Substitutions in a helical minibinder against a Flavobacteriales serine hydrolase domain

The starting design was a 69-residue minibinder that laid its first and third helices against a serine hydrolase domain-containing protein from Flavobacteriales. All structures and binding effects described here were computed, and none was measured.

Target sequence: MANEATQQKLNTQTVFELASVSKQFTAMGIVLLAKQGKLNYDDKMSKYIPELSFYGDITIRHLLHHTAGLPDYMALFEQHWDKTKFAVNQDIVNLMATHQPAVLFQPNEKYEYSNTGYALLGLIIEKASKNPFLPI

Starting design: NLAATILFMIRPLERFPSRELRKAVREFRREVLRNADNEREIERPLRRFLRRLRRVLRALQRQLRRAQQ

The binder's third helix ran along a largely hydrophobic strip of the target, including Leu18, Val21, Phe25, Met28 and Leu32. Its first helix reached target Ala27, Val31, Leu64 and His65, and the loop after it rested near target Glu17 and Ser20. Each variant was made from the best design so far, the incumbent, and compared with it.

Ile10Trp + Leu60Phe scored far below the starting design. Binder Ile10 had touched target Met28, and Leu60 had lain against target Glu17 and Leu18. The variant could not be placed reliably, perhaps because one or both aromatic rings were too bulky.

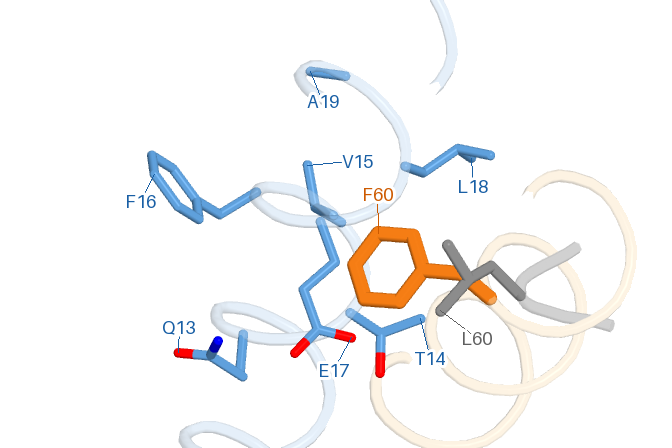
Leu60Phe overlaid on the starting pose near target Glu17 and Leu18, with the old side chain gray, the new one orange and target residues blue. Each close-up shows one of several predicted models, with close polar atoms joined by dashes; the text follows the consensus of the predictions, so the two can differ.

Arg51Phe left computed binding essentially unchanged. The arginine in the third helix had leaned on target Ile136, whereas the phenylalanine found no lasting partner. That contact apparently mattered little here, and the starting design stayed.

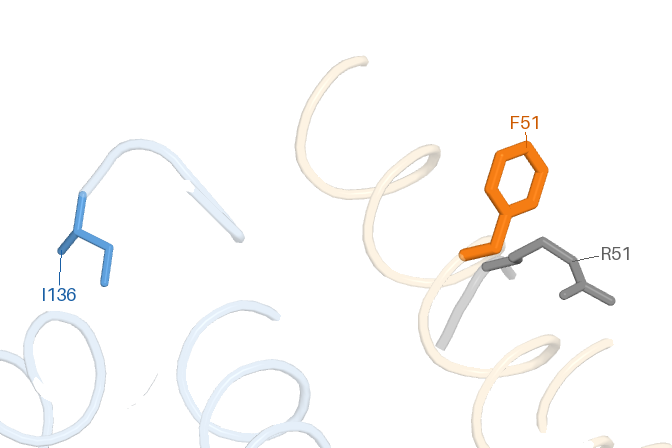
Arg51Phe beside target Ile136.

With Ile10Ser + Phe16Asn, computed binding went down sharply. Binder Ser10 only grazed target Met28. In the loop, Phe16 had covered target Glu17, Ser20 and Val21, while asparagine merely brushed the first two. Both smaller, polar side chains gave up packing, so either could have been responsible.

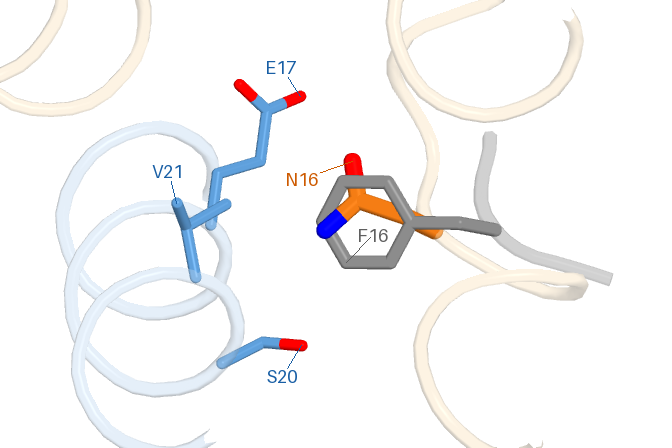
Phe16Asn with target Glu17, Ser20 and Val21.

Phe8Pro + Leu57Ala scored about level with the incumbent and was not kept. Proline preserved the contact with target His65, but alanine scarcely reached Leu18 and Val21 on the target, where leucine had met Val21, Ser22 and Phe25. Binder Leu2, Ile10 and Glu43 also lost contacts. These losses may have been offset by binder Thr5, which now touched target Tyr41 and hydrogen-bonded to target Arg61 and the His65 backbone.

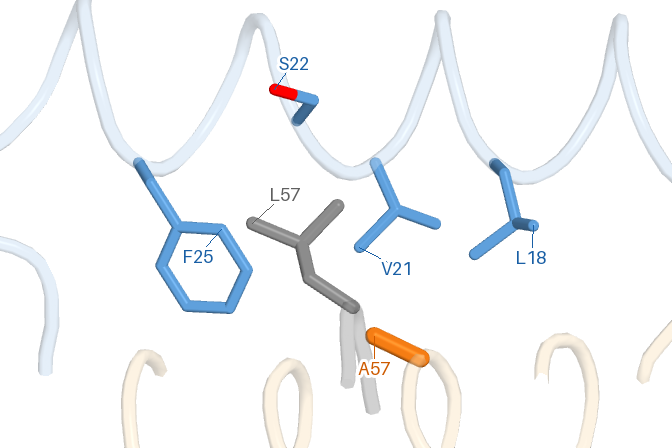
Leu57Ala among target Leu18, Val21, Ser22 and Phe25.

Leu46Ala + Ala59Ser fell far below the incumbent, and its placement was uncertain. Binder Leu46 had nestled against target Met28, Val31 and Leu32, while Ala59 had no consistent partner. Lost hydrophobic packing at 46 was the likelier cause, although serine could also have weakened the helix.

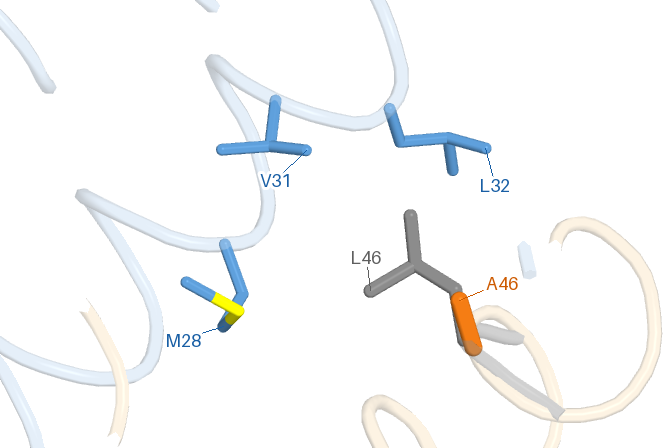
Leu46Ala overlaid on the starting pose, with target Met28, Val31 and Leu32.

Leu57Ile + Gln68Asn scored above the starting design and became the incumbent. Isoleucine kept target Val21 and Phe25 and traded Ser22 for Leu18, while binder position 68 stayed clear of the target. The branched side chain may have fitted the hydrophobic strip better, though it was not tested alone, and the earlier alanine variant suggested that bulk at 57 was not essential.

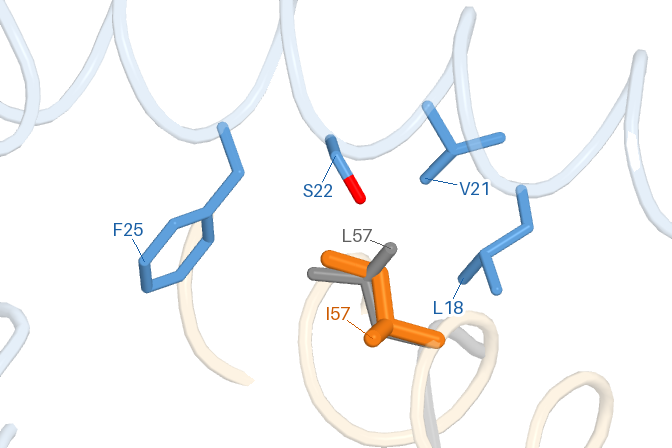
Leu57Ile among target Leu18, Val21, Ser22 and Phe25.

Computed binding dropped steeply with Phe8Asp + Leu53Ala, which yielded no trustworthy arrangement. Binder Phe8 had rested on target His65, and Leu53 on target Val21, Gln24 and Phe25. Shortening the leucine probably left a gap mid-interface, but the new charge at 8 could also have hurt.

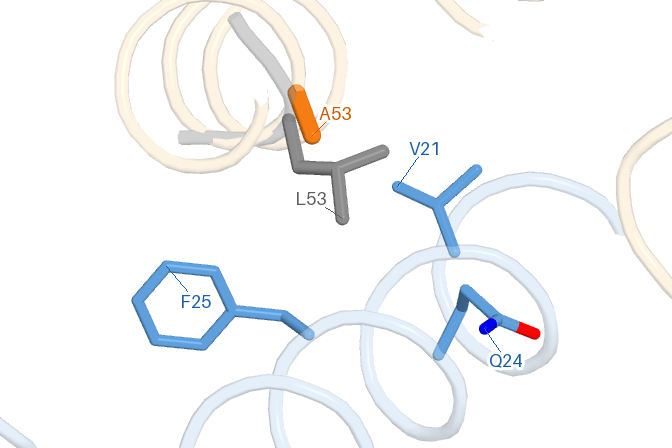
Leu53Ala overlaid on the incumbent's pose, with target Val21, Gln24 and Phe25.

Gln61Arg raised computed binding and was carried forward. Like the glutamine, the arginine lay against target Leu18, a contact suited to its long aliphatic stem. Farther along the helix, binder Arg51 gained a hydrogen bond to the backbone of target Ile136. The gain belonged to this one substitution, though it may have acted indirectly.

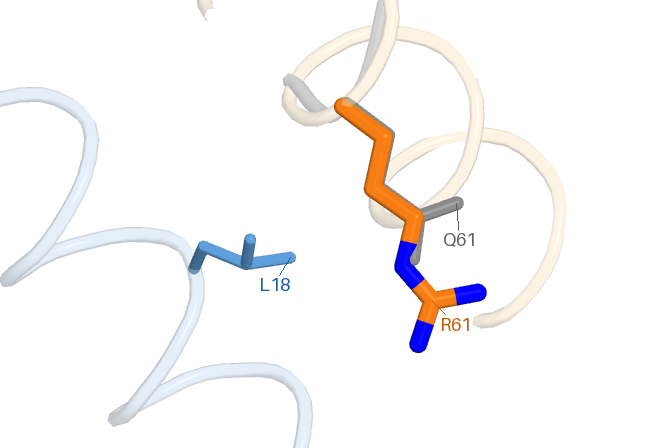
Gln61Arg beside target Leu18.

Leu2Phe scored below the new incumbent. Near the binder's N-terminus, the ring kept leucine's contact with target Lys35 and added Val31. However, binder Ile6 and Leu46 lost that same valine, and binder Phe16 lost target Ser20. Binder Met9, Pro12 and Leu13 gained contacts, but the ring seemed to have displaced useful packing.

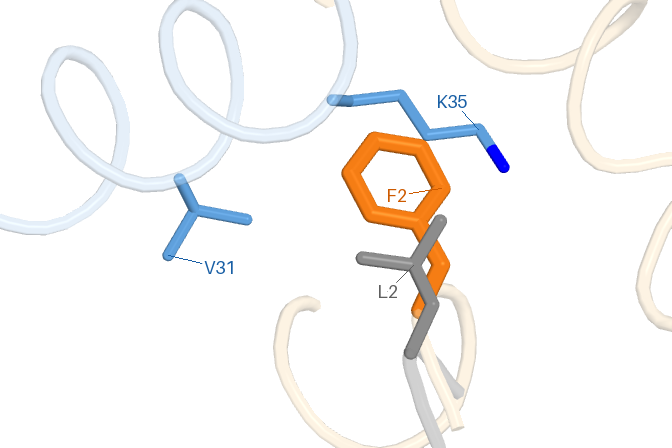
Leu2Phe with target Val31 and Lys35.

Leu53Phe sent computed binding far down. In the incumbent, binder Leu53 touched only target Phe25. The phenylalanine also reached target Leu18, Val21 and Ser22, but with the binder in a different pose. The ring probably did not fit the original arrangement, a reminder that more contacts need not mean a better design.

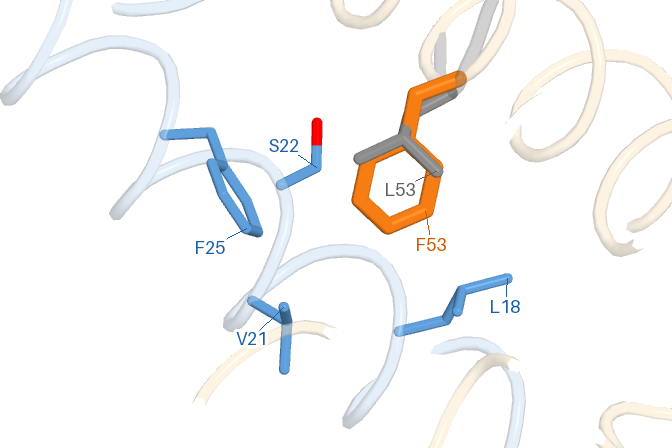
Leu53Phe with target Leu18, Val21, Ser22 and Phe25, the incumbent overlaid on the variant's pose.

Leu53Phe + Arg54Ala likewise scored far below the incumbent. The ring met the same target residues, again in an altered pose, and alanine lost the contact that binder Arg54 had made with target Ile136. Trimming the neighbor therefore did not rescue the phenylalanine.

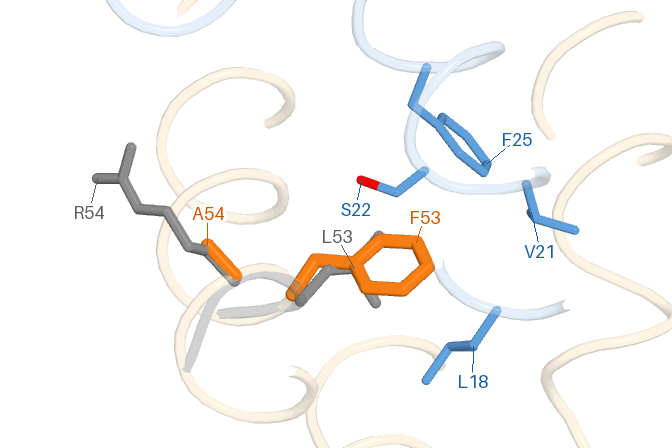
Leu53Phe + Arg54Ala with target Leu18, Val21, Ser22 and Phe25, the incumbent overlaid on the variant's pose.

Computed binding went up with Met9Phe + Phe16Lys, and this variant became the incumbent. Binder Phe9 kept methionine's contacts with target Ala27, Met28 and Leu64 and added His65, though a backbone hydrogen bond to target Gln24 disappeared. Binder Lys16 replaced the old ring's packing with a hydrogen bond to target Ser20. Binder Ile6 gained target Met28, and Leu13 took over target Val21 from binder Val56. The new ring may have filled its hydrophobic site better, and lysine may have reached the polar edge better than the shorter asparagine, but their shares could not be separated.

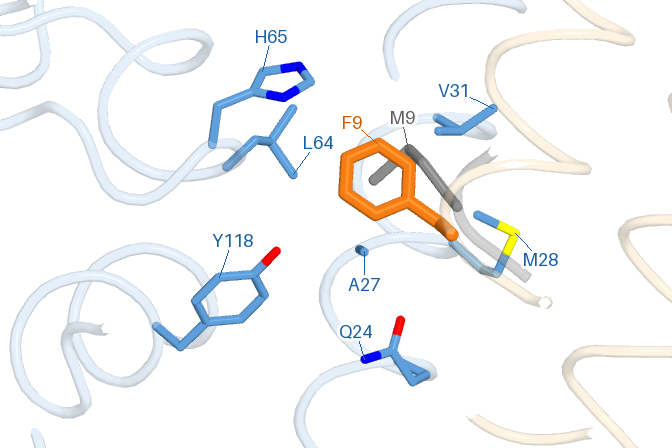
Met9Phe with target Gln24, Ala27, Met28, Leu64 and His65.

Glu43Gln + Leu46Tyr scored far lower, with no dependable model of the complex. Binder Glu43 had touched target Leu32 and hydrogen-bonded to Gln36. Glutamine could in principle do both, so suspicion fell more on the large tyrosine, placed where leucine had fitted against target Met28, Val31 and Leu32.

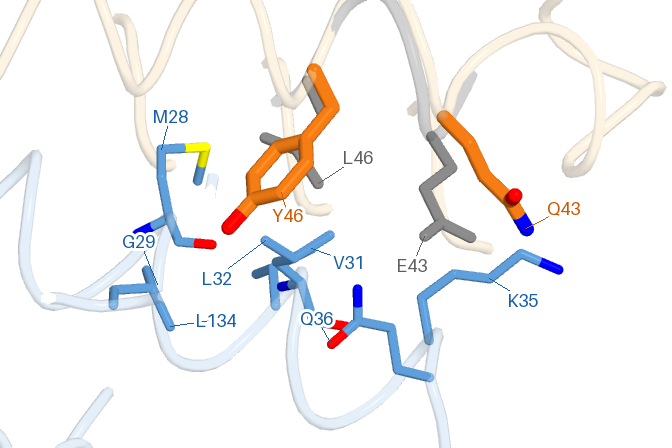
Glu43Gln + Leu46Tyr overlaid on the incumbent's pose, with target Met28, Val31, Leu32 and Gln36.

Leu50Phe + Arg51Val brought a large fall in computed binding and left the binder's position unresolved. Binder Leu50 had sat among target Phe25, Met28, Gly29, Leu32 and Ile136, probably with little room for a ring. Valine, meanwhile, could not replace the hydrogen bond from binder Arg51 to the target Ile136 backbone.

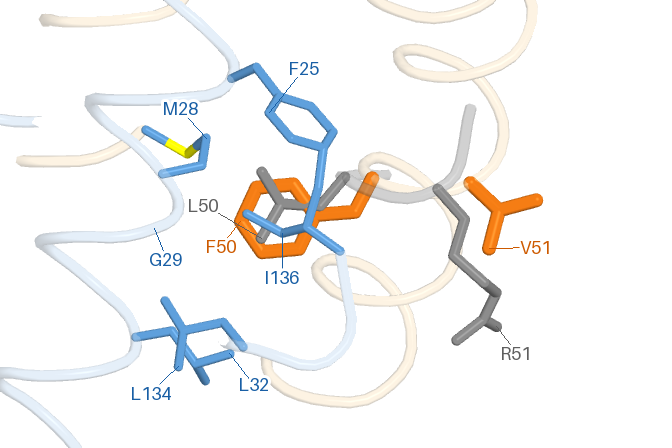
Leu50Phe + Arg51Val with target Phe25, Met28, Gly29, Leu32 and Ile136.

Glu39Gln scored far below the incumbent, and no convincing pose emerged. Binder Glu39, early in the third helix, had only skimmed target Lys35, so contacts did not explain the size of the drop. Its negative charge may have attracted the lysine or stabilized the start of the helix.

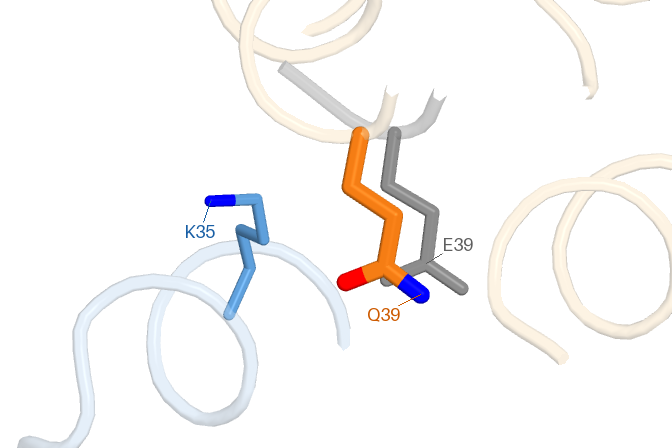
Glu39Gln near target Lys35.

Leu64Asn made little difference to computed binding and was not adopted. Late in the third helix, asparagine kept target Thr14 but lost Val15, and binder Gln63 lost its hydrogen bond to that threonine. This end of the interface appeared forgiving.

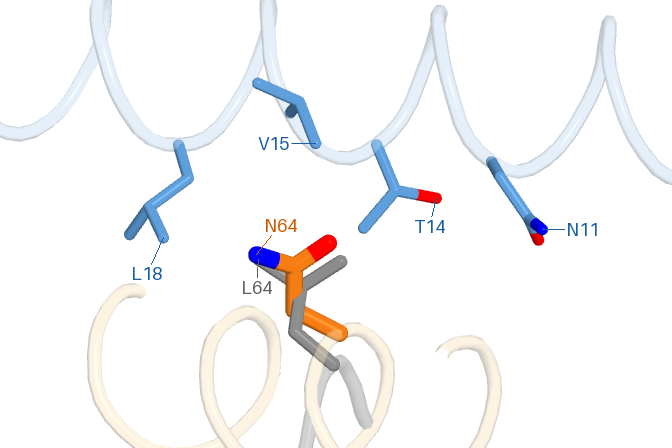
Leu64Asn with target Thr14 and Val15.

For Phe9Asn + Leu21Val, computed binding went far down and the docking was unreliable. Binder Phe9 had engaged target Ala27, Met28, Leu64 and His65, whereas Leu21, in the second helix, had only brushed target Glu17 and Val21. A small polar residue at 9 was the more obvious liability, though valine might have disturbed the fold.

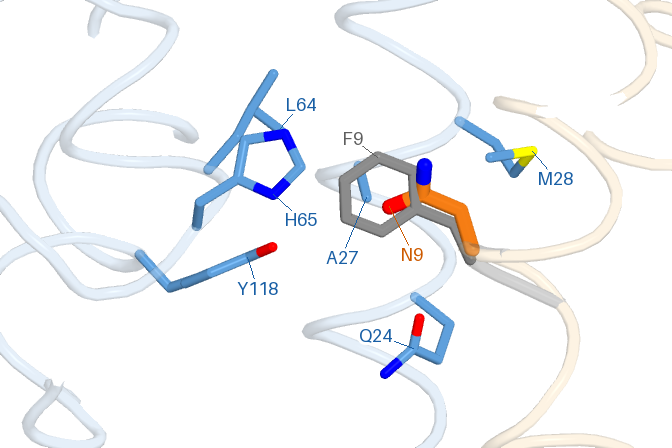
Phe9Asn overlaid on the incumbent's pose, with target Ala27, Met28, Leu64 and His65.

Glu39Pro also scored far below the incumbent, without a settled pose. Proline constrains the backbone, but like glutamine it also removed the charge near target Lys35. The shared result suggested that the glutamate itself mattered, despite its faint contact.

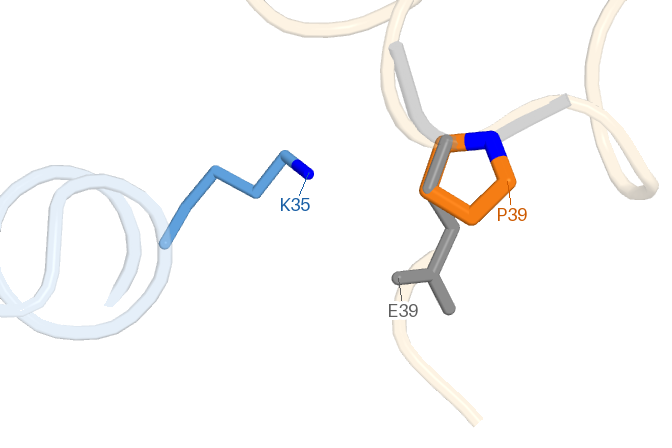
Glu39Pro overlaid on the incumbent's pose, near target Lys35.

Phe8Glu + Leu60Gln lowered computed binding greatly. Glutamate lost the ring's contact with target His65. Glutamine kept leucine's partners, target Glu17 and Leu18, added Thr14, and hydrogen-bonded to Glu17 and the Leu18 backbone. However, binder Ile10 left target Met28, and binder Arg54 left target Ile136. The new hydrogen bonds evidently did not make up for the lost packing.

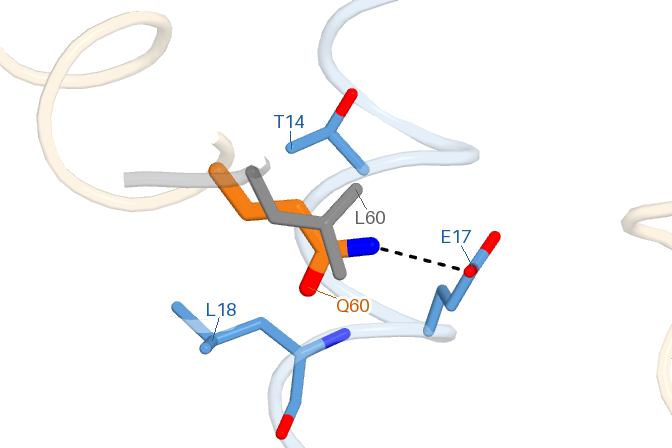
Leu60Gln with target Thr14, Glu17 and Leu18.

The best design overall carried Met9Phe + Phe16Lys + Leu57Ile + Gln61Arg + Gln68Asn. It scored far above the starting design, and its interface was predicted with confidence.

Final design: NLAATILFFIRPLERKPSRELRKAVREFRREVLRNADNEREIERPLRRFLRRLRRVIRALRRQLRRANQ

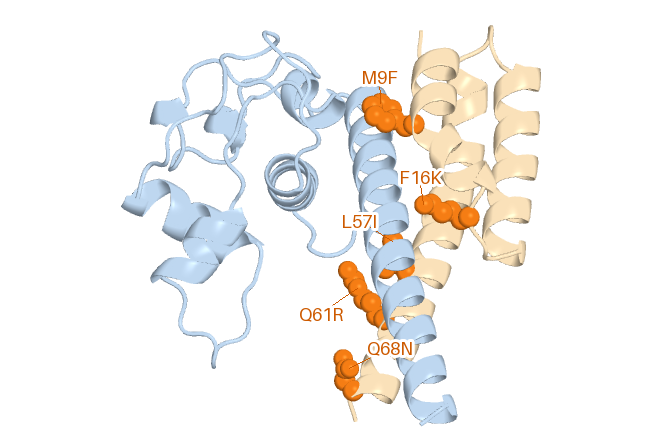
The final complex, with the target pale blue, the binder pale orange and the side chains that differ from the start as orange spheres.

The predictions favored a binder that covered the target's strip from Leu18 to Leu32 with medium-sized aliphatic side chains: leucine at binder positions 46, 50, 53 and 60, and isoleucine at 10 and 57. Aromatic residues at 10, 46, 50, 53 and 60 appeared only in much poorer variants, as did small or polar ones at 10, 46, 53 and 60. Among these losses, only Leu53Phe was isolated. A ring was also disfavored at binder position 2, but phenylalanine at 9 appeared to suit target Ala27, Met28, Leu64 and His65.

Around that core, the predictions favored long, charged binder side chains: arginine at 61 against target Leu18, glutamate at 39 near target Lys35 and, less certainly, lysine at 16 reaching target Ser20. Binder Glu43, Arg51 and Arg54 added hydrogen bonds to target Gln36 and the backbone of Ile136 and Leu134, respectively. Binder position 64 tolerated a polar residue. The changes to avoid, on these predictions, were removing the glutamate at 39, crowding or hollowing out the aliphatic core and, more tentatively, placing an acid at binder position 8.